# Tuning a nanobody against a cupredoxin domain protein

The target is a cupredoxin domain-containing protein from an Anaerolineales bacterium. The site combines a stretch of strand with neighboring loops rich in acidic residues.

Target sequence: MNRRQLWTGLVVACCWLCGCSAPLAARAVSLEVVGTDELRFEPAELTAPAGVTINLTFRNQGNLQHSFALLPEAADINLFTINQENFPGEIDTGQIDGGASFRLAIDSLDPGSYTYICLTPGHAAAGMVGTLLVEGQSR

Starting nanobody: QVQLVESGGGLVQAEGSLRLSCLVSGDIFDEYIMGWYRQAPGKQREFVARILPGGGTNYADSVRGRFTISKDNSKKTLYLQMGSLQPEDTAVYYCRLRGEDSYWGQGTQVTVSS

The two are predicted to dock like this:
């Protein structure tokens, strides 16, 4: 006589389908370009994937001042008259003394061909020019 | 830690002038390129001006001759003196430091009325 024990209510909440979201790793590549007393970039051709940050190091190996300046895609420039004041791009290290380096983060670029030049007077006209090829998605 | 805070924006009549300031908190490295960018309503953010560590300046064609970029290293402050303002200069203006890393400010509104 007299006791209802209602032990009811085993609610099994199965939450085994919680999606695990890992934070996306920042995508970046590191590139190095060397300026020389022969008025050349080494390498004169670079490749990078689209959609990543480019961590560029410009290293001046020689005794002359050099700069690294990245033109906008398909820029129409005159290598004999271009200088630091009329350069149409935003990416320019300025003059770097011999033996010094400058590190520069470049925002991800669209696929295309981008010219880099030295803005020291006469150097681009003498052939201090290189190409950065930005290709579709990296693998 | 580096933080950038813009100020000096506001409402100004056409042909007027404003001076924007960008205070950099934290250590400033001489190897940073400092710049101003702007974004008008419905447009992409665009380059306005930059100053190199050594003091060399460059400007977008749309502002050349009207705007002047400068800095004061002792005050950790970047400036943009804007003259002959036109309604087309209406935008949010952002300062940026670019070097080993890239930093952006939160922006300051500039509105030029006709």
């Amino acid at each position: 006589m007299n006791r209802r024990q209602l032990w009811t209510g085993l609610v099994v909440a199965c939450c085994w389908l919680c999606g695990c979201s890992a934070p996306l790793a920042a995508r970046a590549v590191s590139l190095e370009v060397v300026g020389t007393d022969e008025l050349r970039f080494e390498p004169a051709e670079l490749t990078a994937p689209a959609g990543v940050t480019i961590n560029l190091t410009f290293r001046n190996q020689g005794n002359l001042q050099h700069s690294f300046a990245l033109l906008p895609e398909a820029a129409d420039i005159n290598l004999f008259t271009i200088n630091q004041e009329n350069f149409p791009g935003e990416i320019d290290t300025g003059q770097i003394d011999g033996g010094a380096s400058f590190r520069l983060a470049i925002d991800s670029l669209d696929p295309g061909s981008y010219t880099y030049i030295c803005l020291t007077p006469g150097h681009a006209a003498a052939g201090m020019v290189g190409t950065l090829l930005v290709e579709g998605q990296s693998r | 830690q580096v933080q950038l805070v813009e100020s000096g924006g506001g409402l100004v009549q056409a042909e007027g002038s404003l001076r924007l300031s960008c205070l950099v908190s934290g250590d400033i490295f001489d190897e940073y390129i400092m710049g101003w960018y702007r974004q008008a309503p419905g447009k992409q953010r665009e380059f306005v001006a930059r100053i190199l560590p050594g003091g060399g300046t460059n400007y977008a064609d749309s502002v050349r001759g009207r705007f002047t970029i400068s800095k004061d290293n002792s005050k950790k402050t970047l400036y943009l003196q804007m003259g002959s303002l036109q309604p087309e200069d209406t935008a949010v203006y952002y300062c940026r430091l670019r070097g080993e890393d890239s930093y952006w400010g939160q922006g300051t509104q500039v509105t030029v009325s006709s």

Numbering runs sequentially along each chain, without an antibody scheme. All structures and effects on binding are computed, not measured. Each variant is built on the baseline, the best design so far, and compared with it.

## I33T + R98E

The binder's Ile33 rests against target Phe102, while its Arg98 forms salt bridges with Glu90 and Asp107 and contacts Leu104 and Ala105. What follows from threonine at 33 and a reversed charge at 98?

The result is a large predicted loss, with no reliable binding pose. Glutamate probably repels the target's acids, though Thr33 may contribute.

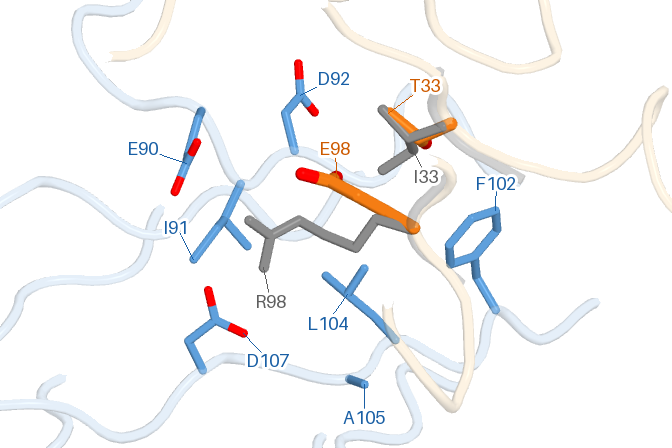
R98E + I33T laid onto the baseline pose near target Glu90, Phe102 and Asp107, with old side chains gray, new ones orange and target residues blue. Only one of the repeated predictions is pictured each time, with dashes for its possible hydrogen bonds; only those that persist from model to model count as bonds in the text.

## L52V + R98A

The binder's Leu52 lies against target Gly94. What if it shrinks to valine while Arg98, the partner of Glu90 and Asp107, becomes alanine?

The calculation strongly disfavors the pair and cannot place the nanobody confidently. Alanine brings no repulsion, so losing the salt bridges may be damaging enough, but Val52 could also matter.

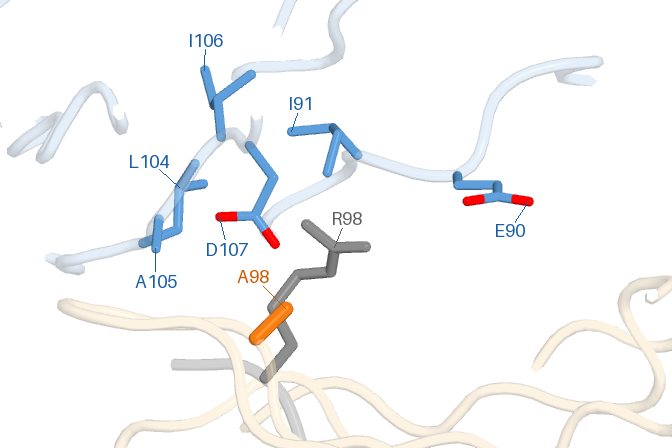
R98A near target Glu90, Leu104 and Asp107.

## I33L + G99N

The binder's Ile33 touches target Phe102, and its Gly99 bonds backbone to backbone with Ala105. How do leucine and asparagine fare in their places?

They bring a large predicted loss and an uncertain pose. So close to the target strand, position 99 may lack room for a side chain, although the reshaped residue 33 could share the blame.

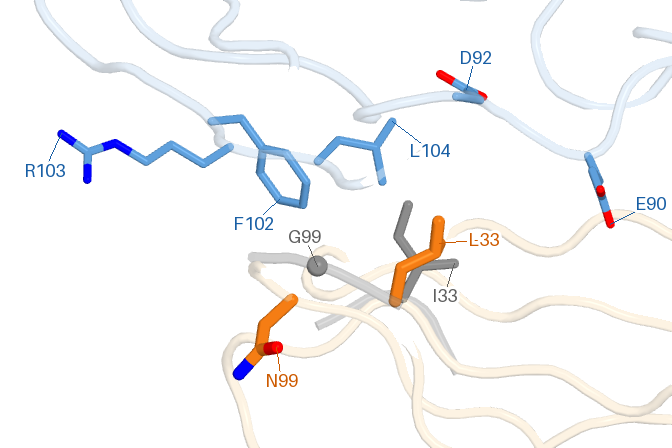
G99N + I33L laid onto the baseline pose near target Phe102, Arg103 and Leu104.

## L52R + R98S

Arginine replaces binder Leu52 beside target Gly94, and serine replaces the salt-bridging Arg98. Can the positive charge move from CDR3 to CDR2?

The move is heavily disfavored, and no dependable pose emerges. A charge at 52 probably cannot reach the acids that Arg98 serves. The starting design remains the baseline.

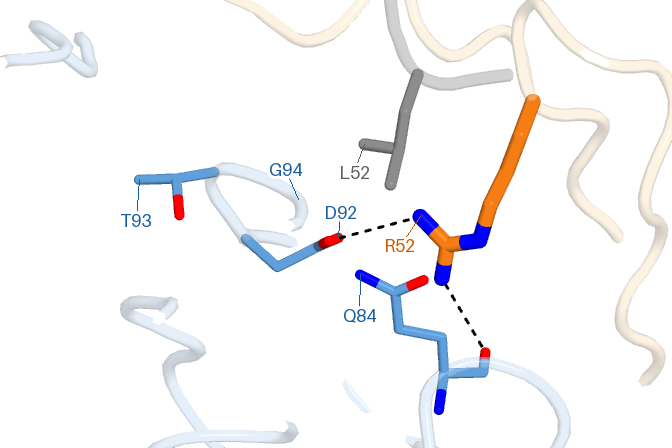
L52R near target Gln84, Asp92 and Gly94.

## L52F + N58K

The binder's Leu52 touches target Gly94, and its Asn58 hydrogen-bonds to the Phe87 backbone. What do a ring and a lysine do here?

They give a large predicted gain, and both enter the baseline. Phe52 covers target Asp92, Thr93 and Gly94, while Lys58 bonds to the Gln84 and Phe87 backbones. Elsewhere, binder Arg64 pairs with Glu85, Ile33 reaches Thr93, and Arg50 switches from Asp92 to Glu90, though Arg98 releases Leu104 and Ala105. A flat ring plausibly suits the backbone exposed at glycine, and lysine the acidic loop, but their shares cannot be separated.

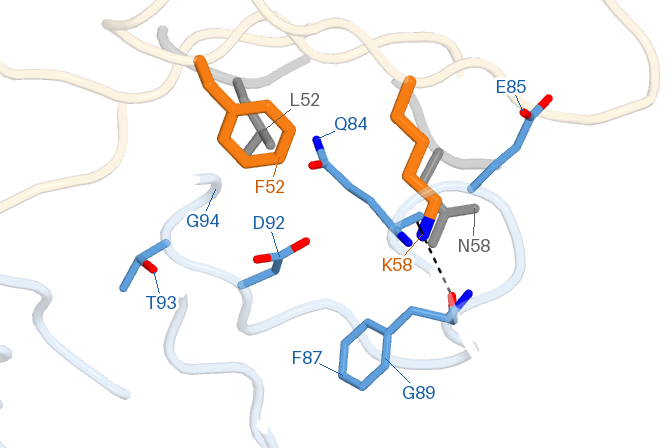
L52F + N58K near target Gln84, Phe87, Asp92, Thr93 and Gly94.

## I28G + G56D + S102N

None of the binder's Ile28, Gly56 and Ser102 holds a steady target contact. Does changing them to glycine, aspartate and asparagine matter?

The calculation favors this variant, and all three mutations carry forward. Asn102 hydrogen-bonds to the backbone of target Ala105, and Asp56 grazes Gln84 and Gln95. Binder Pro53 loosens from target Phe102, and Arg98 loses a bond to the Glu90 backbone. The new hydrogen bond may explain the gain, though it is not tested alone.

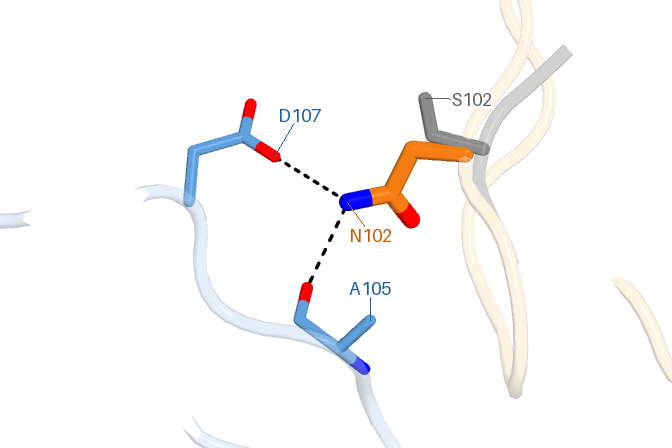
S102N near target Ala105 and Asp107.

## K58N + R98Q + N102S

The binder's Lys58 contacts target Gln84, Glu85 and Phe87, its Arg98 pairs with Glu90, and its Asn102 bonds to Ala105. What if 58 and 102 revert while 98 becomes glutamine?

A large predicted loss follows. Asn58 holds only Gln84, Gln98 bonds to the Glu90 backbone, and Ser102 makes faint contact. Target Glu90 gains binder Arg96 but loses its bonds to Tyr37 and Arg50. Removing positive charge likely unsettles the network around this acid.

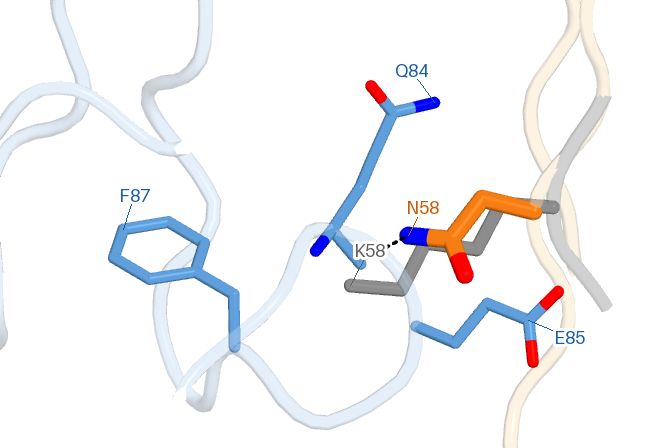
K58N near target Gln84, Glu85 and Phe87.

## F52R + D56E + K58R

Binder Phe52 covers target Gln84 and Asp92 through Gly94, Asp56 skims Gln84 and Gln95, and Lys58 bonds to the loop backbone. How does arginine at 52 fare alongside two charge-preserving swaps?

It is strongly disfavored by the calculation, leaving the pose unresolved. Losing the ring is a plausible cause, although the larger residues at 56 and 58 may also fit poorly.

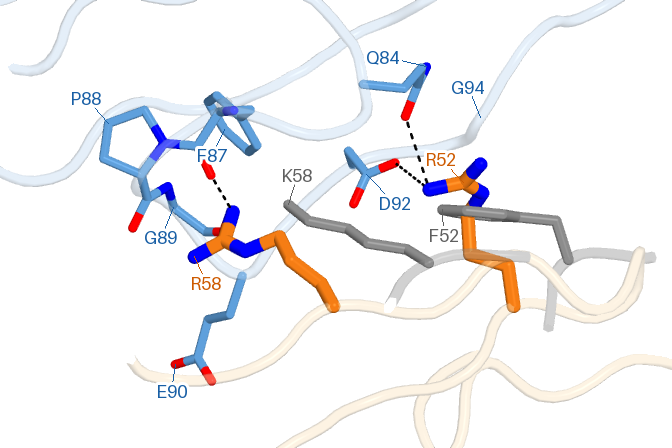
K58R + F52R near target Gln84, Phe87, Glu90 and Asp92.

## R98K + G99D

The binder's Arg98 pairs with target Glu90, and its Gly99 bonds to the Ala105 backbone. What happens with lysine and aspartate?

The predicted loss is large, with no trustworthy pose. Lysine keeps the charge but may miss arginine's bonding geometry, and aspartate may crowd the strand or repel nearby acids.

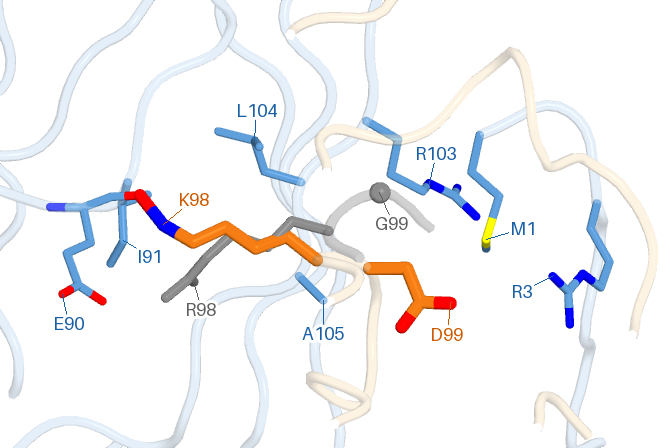
R98K + G99D near target Glu90, Arg103 and Ala105.

## R50L + N102Q

Binder Arg50 forms a salt bridge with target Glu90, and Asn102 bonds to Ala105. What comes of leucine at 50 and a longer amide at 102?

The calculation weighs heavily against them. Gln102 keeps the Ala105 bond and adds one to target Asp107, but Leu50 has no lasting contact. The missing salt bridge probably outweighs the additions.

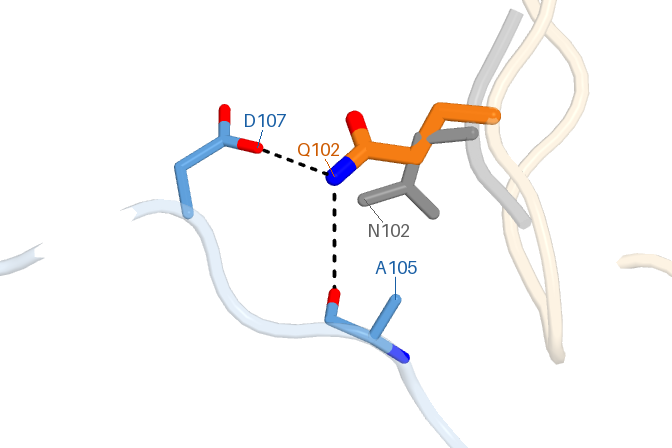
N102Q near target Ala105 and Asp107.

## D101W + N102Y

The binder's Asp101 only brushes target Ala105, to which Asn102 bonds. Do aromatic side chains suit this edge of the interface?

Together they produce a large predicted loss. Tyr102 keeps the backbone bond and leans on target Ala105 and Asp107, while Trp101 finds no stable partner. These contacts do not explain the drop.

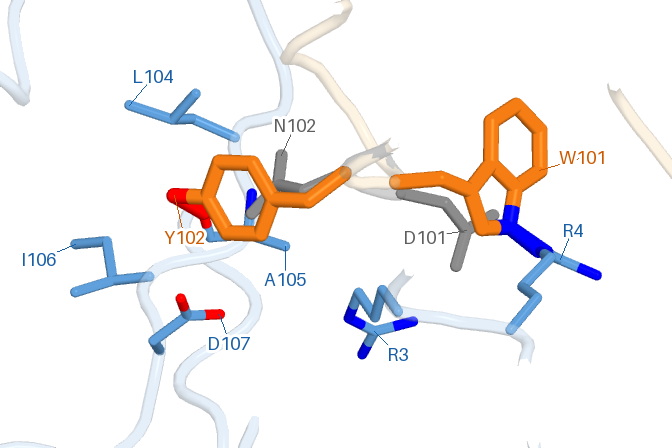
N102Y + D101W near target Leu104, Ala105 and Asp107.

## P53V + G54N

Binder Pro53 scarcely reaches target Phe102, and Gly54 has no persistent contact. How does CDR2 respond to valine and asparagine?

The outcome is a predicted gain, and both mutations join the baseline. Val53 settles against Phe102, while Asn54 lightly touches target Gln95. Better hydrophobic packing is a likely reason, though either mutation could also reshape the loop.

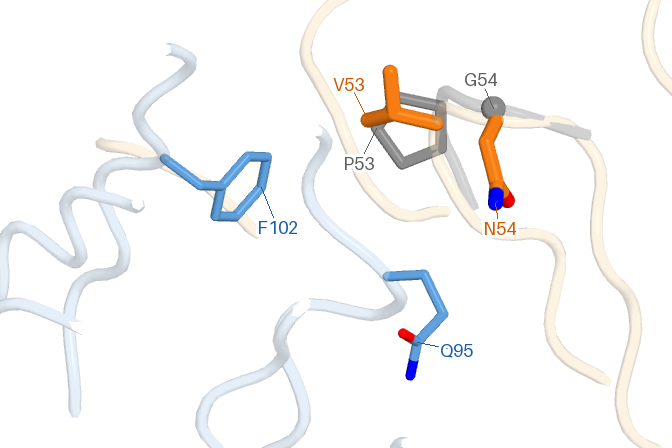
P53V + G54N near target Gln95 and Phe102.

## F52I + R98S

The binder's Phe52 spans the target loop around Gly94, and its Arg98 pairs with Glu90. Can isoleucine and serine stand in?

This variant is sharply disfavored and has no well-defined pose. It removes both a broad ring and a salt bridge, and either loss could be responsible.

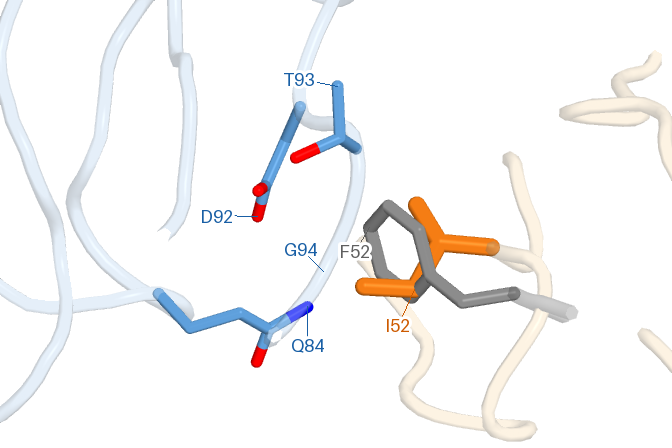
F52I near target Gln84, Asp92, Thr93 and Gly94.

## F52W + Y59F

Binder Phe52 lies over target Gln84 and Asp92 through Gly94, while Tyr59 grazes Glu85. What if the first ring grows and the second loses its hydroxyl?

The prediction is essentially unchanged, so the baseline stays. Trp52 adds a bond to the Asp92 backbone but gives up Thr93, and binder Val53 loses its packing against target Phe102. These changes may cancel.

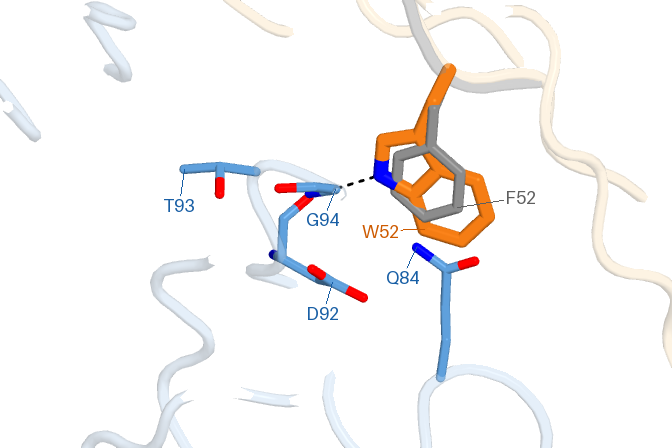
F52W near target Gln84, Asp92, Thr93 and Gly94.

## N54Q + N102W

The binder's Asn54 skims target Gln95, and its Asn102 bonds to Ala105. What do larger residues do at both positions?

They lead to a predicted loss. Gln54 remains peripheral, and Trp102 presses on target Thr53, Ala105 and Asp107 without the backbone bond. Binder Arg96 also loses its salt bridge to Asp107, suggesting that the bulky ring displaces useful polar contacts.

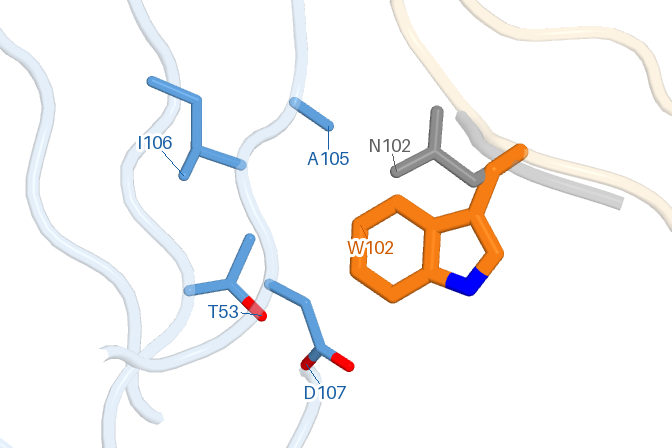
N102W near target Thr53, Ala105 and Asp107.

## What this target wants from a binder

The best design carries I28G + L52F + P53V + G54N + G56D + N58K + S102N. It shows a large predicted gain over the start and a confidently modelled interface.

Final nanobody: QVQLVESGGGLVQAEGSLRLSCLVSGDGFDEYIMGWYRQAPGKQREFVARIFVNGDTKYADSVRGRFTISKDNSKKTLYLQMGSLQPEDTAVYYCRLRGEDNYWGQGTQVTVSS

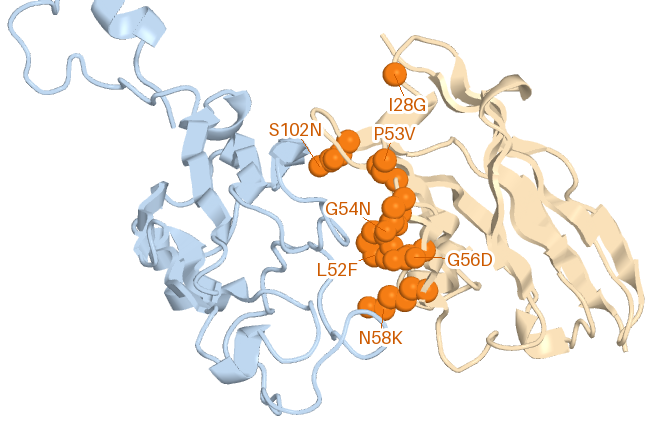
The final complex, with the target pale blue, the binder pale orange and side chains that differ from the start as orange spheres.

The predictions favor positive side chains facing the acidic loops. Binder Arg50 and Arg98 meet target Glu90, supported by Tyr37, while Arg64 meets Glu85, Arg96 meets Asp107, and Lys58 bonds to the loop backbone.

For packing, they favor an aromatic residue at binder position 52 over target Gly94, with tryptophan apparently comparable to phenylalanine, and the hydrophobic Ile33 and Val53 against target Phe102. Along the strand, binder Gly99 and Glu100 pair with the Ala105 and Arg103 backbones, Glu100 also forms a salt bridge with Arg103, and a compact asparagine at 102 bonds to Ala105.

The calculation disfavors every variant that replaces binder Arg98, Arg50, Gly99 or Ile33, puts valine, isoleucine or arginine at 52, or enlarges Asn102. Because mutations always come in groups, these cautions are inferences, and keeping Arg98 has the broadest support.